Designing a minibinder for a streptococcal DUF1801 protein

The target is a DUF1801 domain-containing protein from an unclassified Streptococcus. Its binding site consists mostly of strands and loops, mixing aromatic side chains with charged ones.

Target sequence: MAENKFAPTGQAVEEVFQSIKSVKKQADADLLLELYTSISQENPLVWYPGIIGFGETEYRLDSGRTGLTPRLAFAPRQTTFCLYFDPSFLEEQVSLLNSLGKYKTGKGCVYINKLADIDLDVLQELLKQSL

Starting binder, 94 residues: QLLDILGIESEADYEQFESYLDEFMDNKNDEEALKRIARQIKDFLIEVAKRNGKDEERIREAFSNVNSSEERKRFLEELVYALADMFWFFFRSQ

Backbone model:
């Protein structure tokens, strides 16, 4: 089995958040941290590359490669937050996604610019159901 | 968005891309290695784009903006973020 570099790094969450220059974005990141911790009942870990992960689940590729990923995760990026969900789960959640607010989807995640653009009660429900 | 111009559509191409970026992470402080790795990734992505009928010129354009050591490291780090997002898209839906 090839070694999976997508793994916990041992970095402090604070270290990842120090790269956030906007006070408002830092406050959003702190709120996301609190929300994900509460919903998952897991302590956050930093996963490479700079992903804040909560819990663990197993994946398996067609090649037979296996490994672990977080069950819930988000990443603060330069201009957005990436909120990670399984694509198949998102396909089932059209009604909740229609109520979420301002977001974009693409390969890999739901992208938001700031928490004020979305309904946090809807995000909370999405996270609860994705567990 | 880098994800929008990368033409990677298969597990095999994802894993080759991952291999180059693993080598970047192992050699972050070796400027000559990073120049070589960036060139290898550019050539690989152009070949993938050819095979998949994607726009090669957008890849050349993205790499043409990489002219310094700092820009090269930052660009390679952005590719690592794209790799992680591709992983969720391709493999977490199984």
């Amino acid at each position: 089995m090839a070694e999976n570099k997508f793994a916990p790094t041992g970095q402090a969450v604070e270290e990842v958040f120090q790269s956030i220059k906007s006070v408002k974005k830092q406050a959003d990141a702190d709120l996301l941290l609190e929300l994900y911790t509460s919903i998952s009942q897991e302590n956050p870990l930093v996963w490479y590359p700079g992903i804040i992960g909560f819990g663990e689940t197993e994946y398996r590729l067609d090649s037979g490669r296996t490994g672990l990923t977080p069950r819930l995760a988000f990443a603060p990026r330069q201009t957005t937050f990436c909120l990670y969900f399984d694509p198949s789960f998102l396909e089932e959640q059209v009604s909740l996604l229609n109520s979420l607010g301002k977001y974009k989807t693409g390969k890999g995640c739901v992208y938001i610019n700031k928490l004020a653009d979305i309904d946090l009660d809807v995000l909370q429900e999405l996270l609860k159901q994705s567990l | 968005q880098l994800l929008d111009i990368l033409g990677i559509e298969s597990e095999a191409d994802y894993e080759q891309f991952e291999s180059y970026l693993d080598e970047f992470m192992d050699n972050k402080n070796d400027e000559e290695a990073l120049k070589r790795i960036a060139r290898q990734i550019k050539d690989f992505l152009i070949e993938v784009a050819k095979r998949n009928g994607k726009d090669e010129e957008r890849i050349r354009e993205a790499f043409s903006n990489v002219n310094s050591s700092e820009e090269r490291k930052r660009f390679l780090e952005e590719l690592v973020y794209a790799l992680a997002d591709m992983f969720w898209f391709f493999f977490r839906s199984q």

The binder meets the site mainly through helices 1 and 4. Every structure and outcome here is a computed prediction, untested by experiment. Each design is made from, and compared with, the working design, meaning the best so far. All mutations are in the binder.

Q: Would a design with Val80 to Trp and Gln94 to His be expected to bind less well than the starting one?

A: Yes, less well. On helix 4, Trp80 touches target Tyr48 and Pro49 just as valine does, so its bulk finds no new partner. Terminal His94 adds a backbone hydrogen bond to target Ser88. These contacts do not explain the decline.

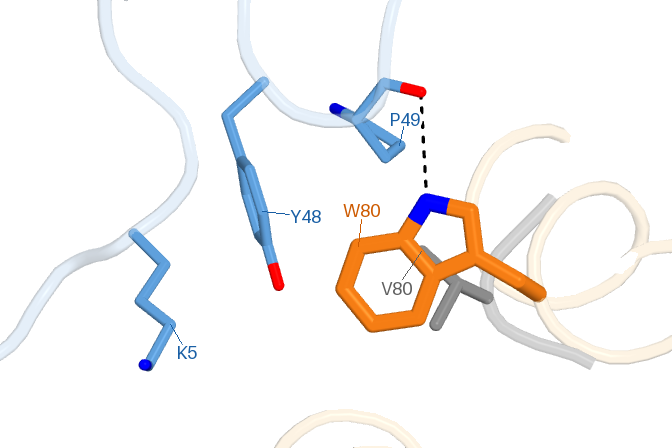
Val80 to Trp near target Tyr48 and Pro49, with the old side chain gray, the new one orange and target residues blue. Dashes in these pictures mark polar contacts in a single prediction; the text follows the consensus of the predictions, so the two can differ.

Q: Is the design with Glu11 to Asp and Leu21 to Phe a poorer predicted binder?

A: No, an equivalent one. On helix 1, Asp11 leaves target Leu61 and the like-charged Asp62 to hydrogen bond with Ser63, while Phe21 reaches target Tyr48. The binder shifts and its Phe87 loses target Tyr59 and Thr69, so gains and losses may cancel.

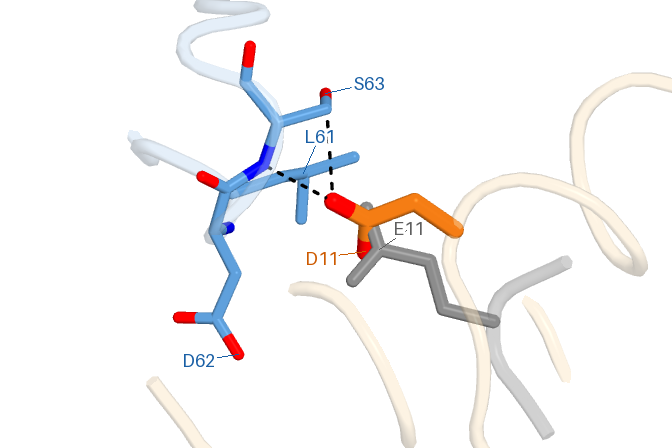
Glu11 to Asp beside target Leu61, Asp62 and Ser63.

Q: Do Glu18 to Ile, Phe91 to Tyr and Arg92 to Ser do anything to predicted binding?

A: Yes, they weaken it. Arg92 on helix 4 forms a salt bridge with target Asp86 and hydrogen bonds to target Thr69 and the Pro70 backbone, all lost with the short serine. Ile18 gives up a salt bridge to target Arg65, and Tyr91 moves from target Leu61 to Tyr59. The lost polar contacts are a likely cause.

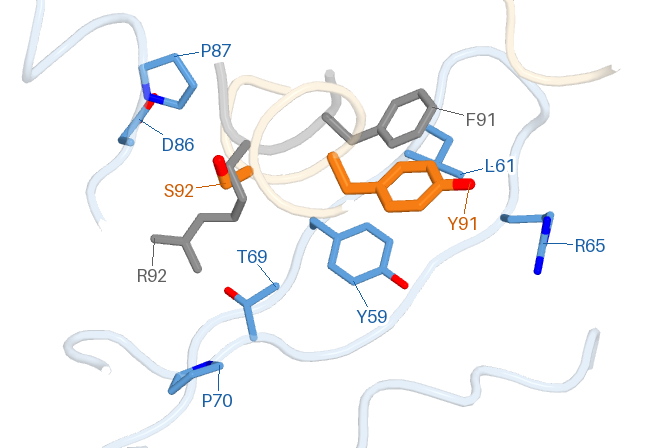
Arg92 to Ser and Phe91 to Tyr among target Tyr59, Leu61, Thr69 and Asp86.

Q: Would Glu15 to Leu with Phe87 to Tyr be expected to bind less well than the working design?

A: No, about as well. Tyr87 keeps the ring's packing on helix 4 and adds hydrogen bonds to target Asn4, Tyr59 and the Leu68 backbone. Leu15 forfeits a salt bridge to target Arg65, perhaps offsetting that gain.

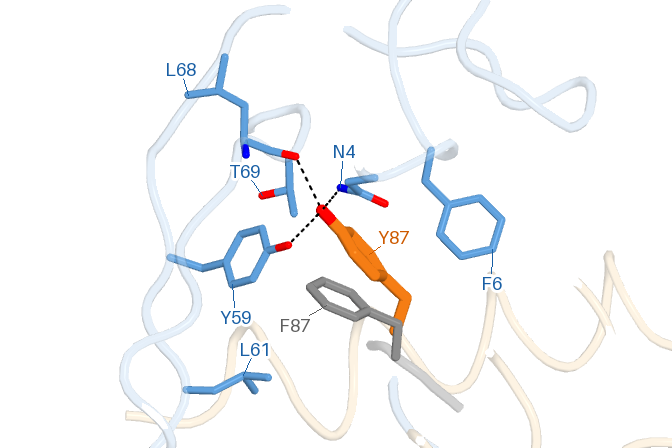
Phe87 to Tyr near target Asn4, Phe6, Tyr59 and Leu68.

Q: Is the design with Glu15 to Tyr and Arg92 to His a poorer predicted binder?

A: Yes, a poorer one. His92 still hydrogen bonds to target Thr69 but loses Asp86 and the Pro70 backbone, as might be expected of a shorter, mostly neutral side chain. Tyr15 replaces the salt bridge to target Arg65 with packing and a hydrogen bond. Either mutation could contribute.

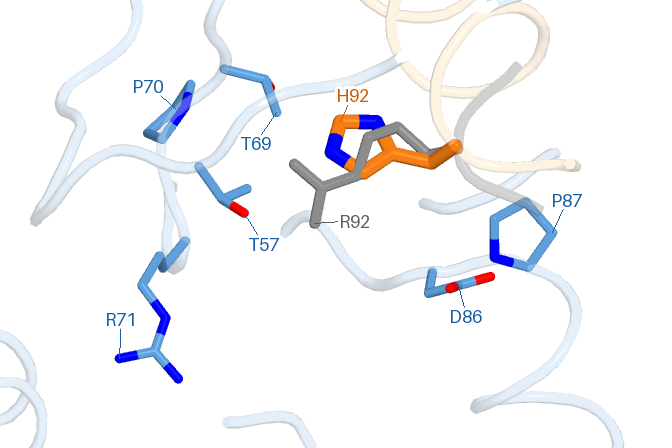
Arg92 to His beside target Thr69, Pro70 and Asp86.

Q: Do Tyr81 to Gln and Arg92 to Gln change modelled binding at all?

A: Yes, they weaken it. Gln81 keeps target Arg77 but loses Pro49. Gln92 rests against target Pro87 without any of arginine's polar contacts. Serine, histidine and glutamine at 92 all appear in poorer designs, suggesting that arginine's reach and charge matter, though none is tested alone.

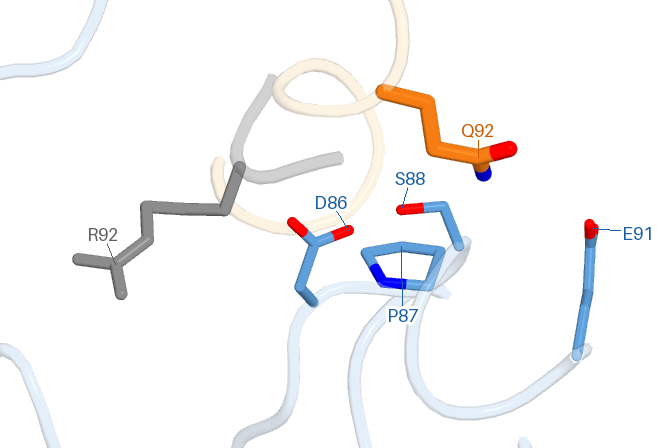
Arg92 to Gln near target Asp86 and Pro87, with the old binder laid onto the new pose.

Q: Would a design with Leu6 to Arg, Leu21 to Glu and Phe91 to Tyr be predicted to bind less well?

A: No, about as well. Neither leucine has a lasting target contact, whereas Arg6 reaches target Lys107 and Glu21 hydrogen bonds to target Tyr48. Tyr91 spreads beyond target Leu61 to Phe6, Tyr59 and Thr69. Extra contacts need not bring improvement, and the starting sequence remains the working design.

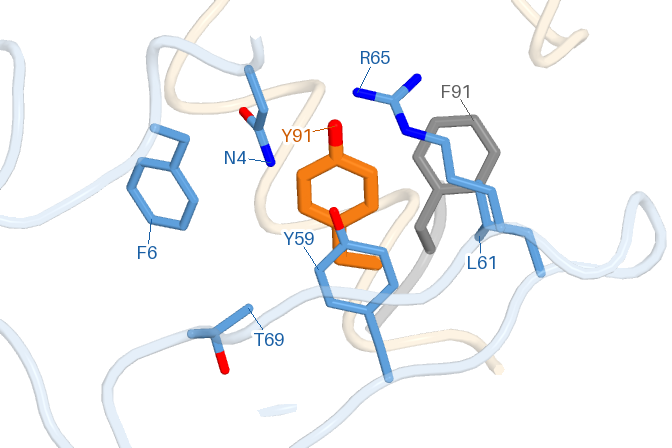
Phe91 to Tyr among target Phe6, Tyr59, Leu61 and Thr69.

Q: Is the design with Arg58 to Glu and Phe87 to Arg a poorer predicted binder?

A: No, a better one, and it becomes the working design. Arg87 lies against target Phe6 instead of Tyr59 and Thr69, plausibly because arginine pairs well with aromatic rings. Binder Asp85 also gains packing against target Tyr84 and Tyr111. Position 58, on helix 3, has no steady contact either way, but could help indirectly.

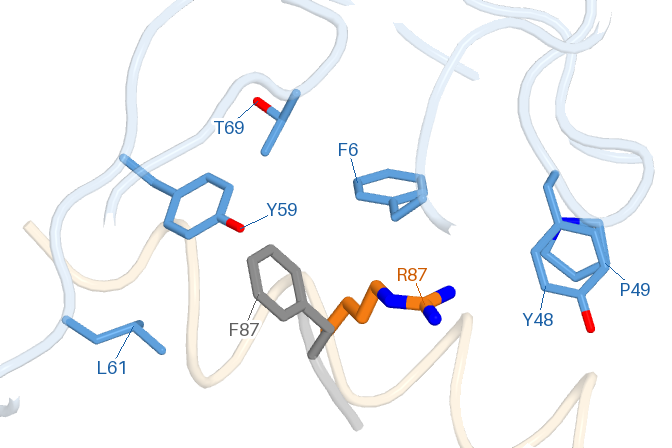
Phe87 to Arg near target Phe6, Tyr59 and Thr69.

Q: Do Glu11 to Asp, Asp85 to Ser and Trp88 to Tyr affect predicted binding?

A: Yes, they weaken it greatly. On helix 4, Trp88 nestles among target Phe6, Pro70, Ala73, Tyr84, Phe85 and Gly108. The smaller tyrosine packs only against Tyr84, while hydrogen bonding to the Pro70 backbone. Ser85 loses the hydrogen bonds to target Tyr84 and Tyr111, and the binder shifts. Asp11 keeps most of its contacts, making 85 and 88 the likelier causes.

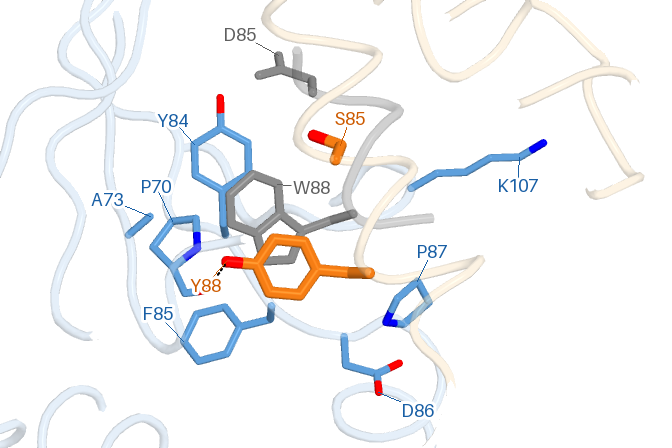
Trp88 to Tyr and Asp85 to Ser among target Pro70, Ala73, Tyr84 and Phe85.

Q: Would Phe89 to Ala with Phe91 to Ile be expected to bind less well?

A: No, better, and both are carried forward. Ala89 keeps target Lys107 while releasing Pro87, and Ile91 retains only target Tyr59. Meanwhile, binder Arg87 gains a hydrogen bond to target Tyr59, and Trp88 gains one to the target's Phe85 backbone. Smaller neighbours may let helix 4 settle more favorably.

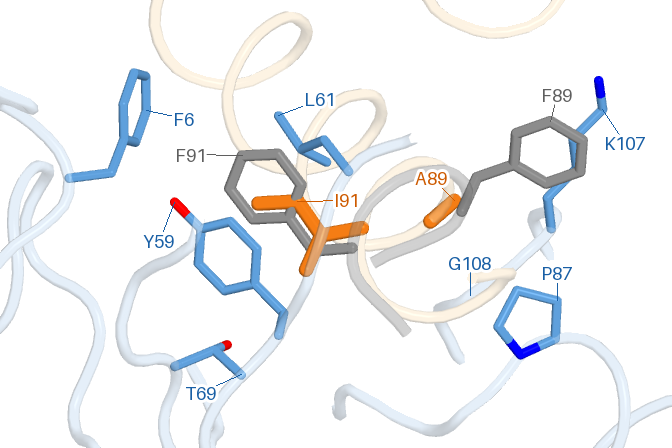
Phe91 to Ile and Phe89 to Ala near target Tyr59, Pro87 and Lys107.

Q: Is the design with Glu18 to Phe and Asp85 to Tyr a poorer predicted binder?

A: Yes, far poorer. Phe18 touches target Phe6 as glutamate does. Tyr85 lies against target Ala73, Tyr84 and Phe85 but lacks aspartate's hydrogen bonds to target Tyr84 and Tyr111. Packing seems a poor substitute for a compact carboxylate that accepts bonds from tyrosine hydroxyls.

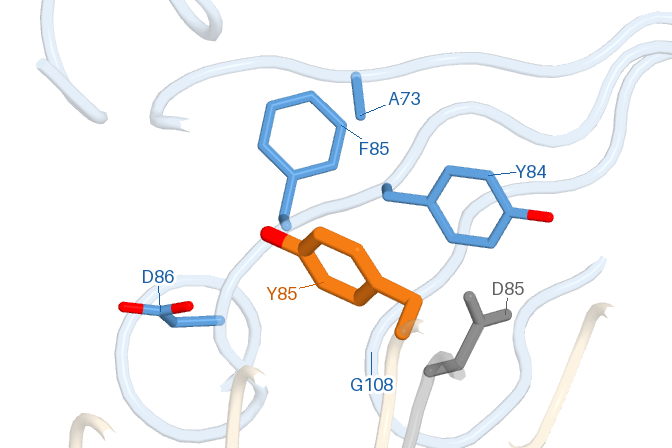
Asp85 to Tyr near target Ala73, Tyr84 and Phe85, with the old binder laid onto the new pose.

Q: Do Glu15 to Asp, Val80 to Leu and Tyr81 to Ile do anything to modelled binding?

A: Not really, they are neutral together and are not kept. Asp15 preserves the salt bridge to target Arg65. Leu80 moves from target Pro49 to Tyr48, and Ile81 keeps target Arg77 while losing Pro49. This patch appears to tolerate some hydrophobic exchanges.

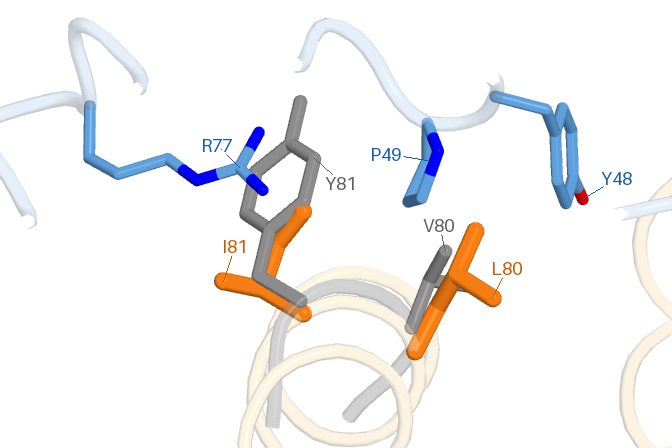
Tyr81 to Ile and Val80 to Leu beside target Tyr48, Pro49 and Arg77.

Q: Would a design with Glu18 to Gln, Trp88 to Ile and Ser93 to Leu be predicted to bind less well?

A: Yes, much less well. Ile88 touches target Phe6 and Tyr84 but loses Pro70, Ala73, Gly108 and the hydrogen bond to the Phe85 backbone. Gln18 leaves target Phe6, as does binder Arg87. Leu93 gains packing against target Pro87, apparently too little to make up for the missing indole ring and other losses.

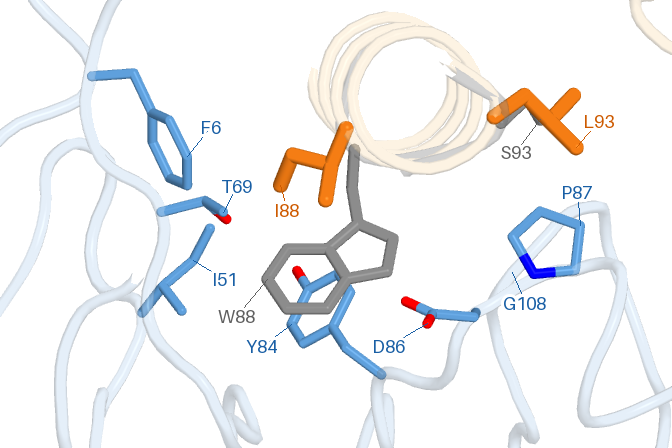
Trp88 to Ile and Ser93 to Leu near target Phe6, Tyr84 and Pro87.

Q: Is the design with Asp85 to Trp, Trp88 to Leu and Gln94 to Glu a poorer predicted binder?

A: Yes, by a wide margin. Trp85 bonds to the target's Gly108 backbone instead of Tyr84 and Tyr111. Leu88 abandons tryptophan's partners for target Phe6 and Thr69, and Glu94 makes no lasting contact. A tryptophan one helical turn away does not seem to replace the original pair.

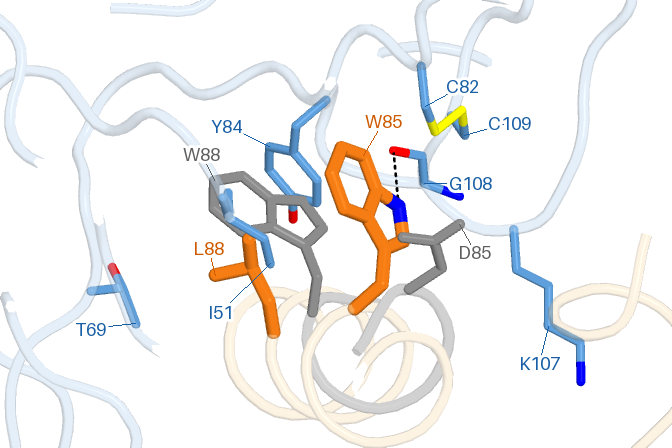
Asp85 to Trp and Trp88 to Leu among target Thr69, Tyr84 and Gly108.

Q: Do Glu18 to Asp and Ala89 to Leu make any difference to predicted binding?

A: Yes, they weaken it. The shorter Asp18 loses target Phe6. Leu89 touches target Pro87 as well as Lys107, like the earlier phenylalanine, and binder Arg87 loses its hydrogen bond to target Tyr59. Either bulk at 89 or lost reach at 18 could be responsible.

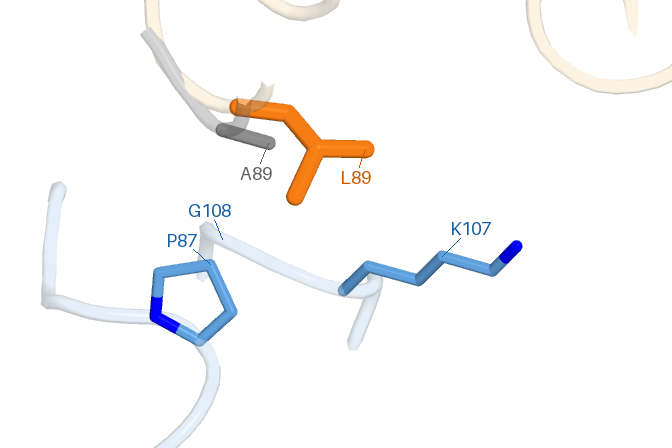
Ala89 to Leu beside target Pro87, Lys107 and Gly108.

Q: Would Glu15 to Asp with Asp22 to Asn be expected to bind less well?

A: No, better, and both join the working design. Asp15 keeps the salt bridge to target Arg65 and touches target Met1. Asn22 trades its salt bridge with target Lys5 for a hydrogen bond to the target's Glu3 backbone, while binder Asp26 takes over that salt bridge. Helix 1 may thus hold the target's N-terminal stretch more fully.

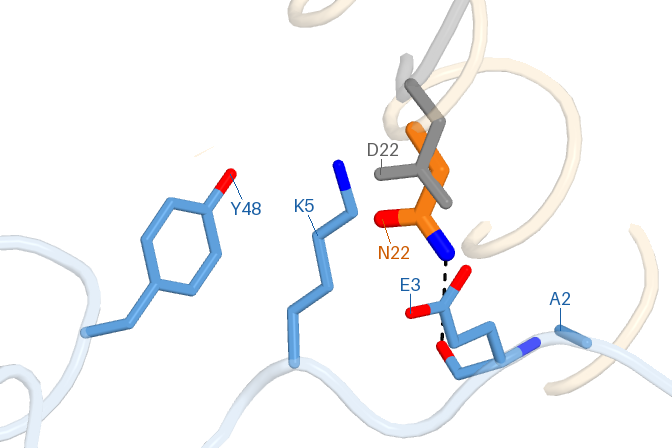
Asp22 to Asn near target Glu3 and Lys5.

Q: Is the design with Ala38 to Leu, Leu83 to Tyr and Ile91 to Gln a poorer predicted binder?

A: No, a better one, and all three are kept. Gln91 stays against target Tyr59 and adds a hydrogen bond to it, as binder Arg87 loses its own. Tyr83 touches target Phe6 as leucine does, now with an aromatic ring. Position 38, on helix 2, has no steady contact before or after. The gain cannot be assigned to any one mutation.

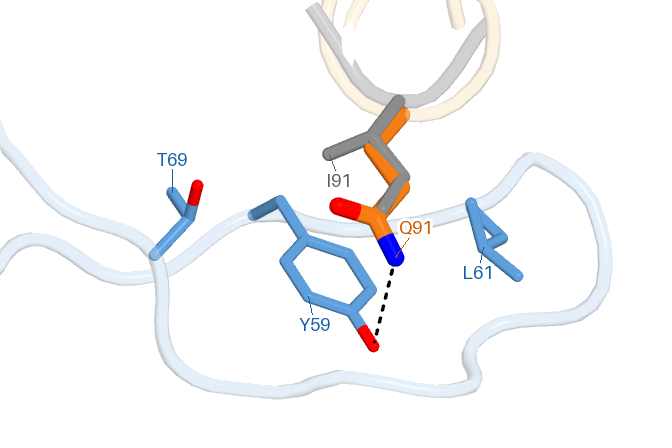
Ile91 to Gln beside target Tyr59, Leu61 and Thr69.

The best design overall is predicted to bind far better than the start, with a confidently modelled interface. It carries Glu15 to Asp, Asp22 to Asn, Ala38 to Leu, Arg58 to Glu, Leu83 to Tyr, Phe87 to Arg, Phe89 to Ala and Phe91 to Gln.

Final sequence: QLLDILGIESEADYDQFESYLNEFMDNKNDEEALKRILRQIKDFLIEVAKRNGKDEEEIREAFSNVNSSEERKRFLEELVYAYADMRWAFQRSQ

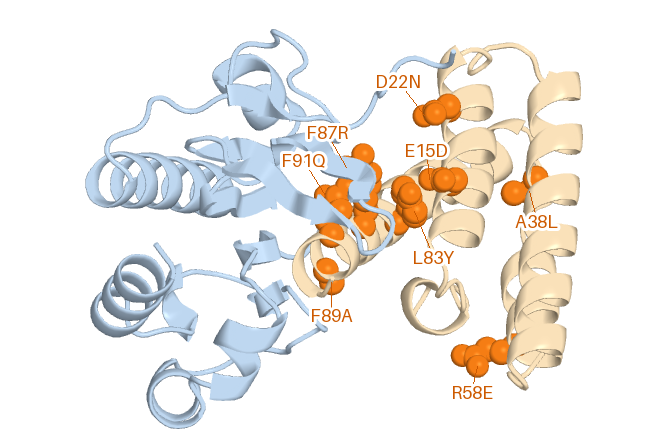
The final complex, with the target pale blue, the binder pale orange and side chains that differ from the start as orange spheres.

The predictions favor an interface built on three positions of binder helix 4. Aspartate at 85 hydrogen bonds to target Tyr84 and Tyr111. Tryptophan at 88 spans target Pro70, Ala73, Tyr84, Phe85 and Gly108. Arginine at 92 reaches target Asp86, Thr69 and the Pro70 backbone.

Around these, they favor a small residue at 89, glutamine at 91 against target Tyr59, and tyrosine at 83 and arginine at 87 against target Phe6, with hydrophobic side chains at 80 and 81. On helix 1, they favor acidic residues facing target Arg65 and Lys5, along with asparagine at 22.

Because mutations come in groups, these preferences are inferences. The clearest thing to avoid is replacing binder Asp85 or Trp88, which accompanies every large predicted loss. Designs that replace Arg92 or Glu18, or put tryptophan at 80, also fare worse.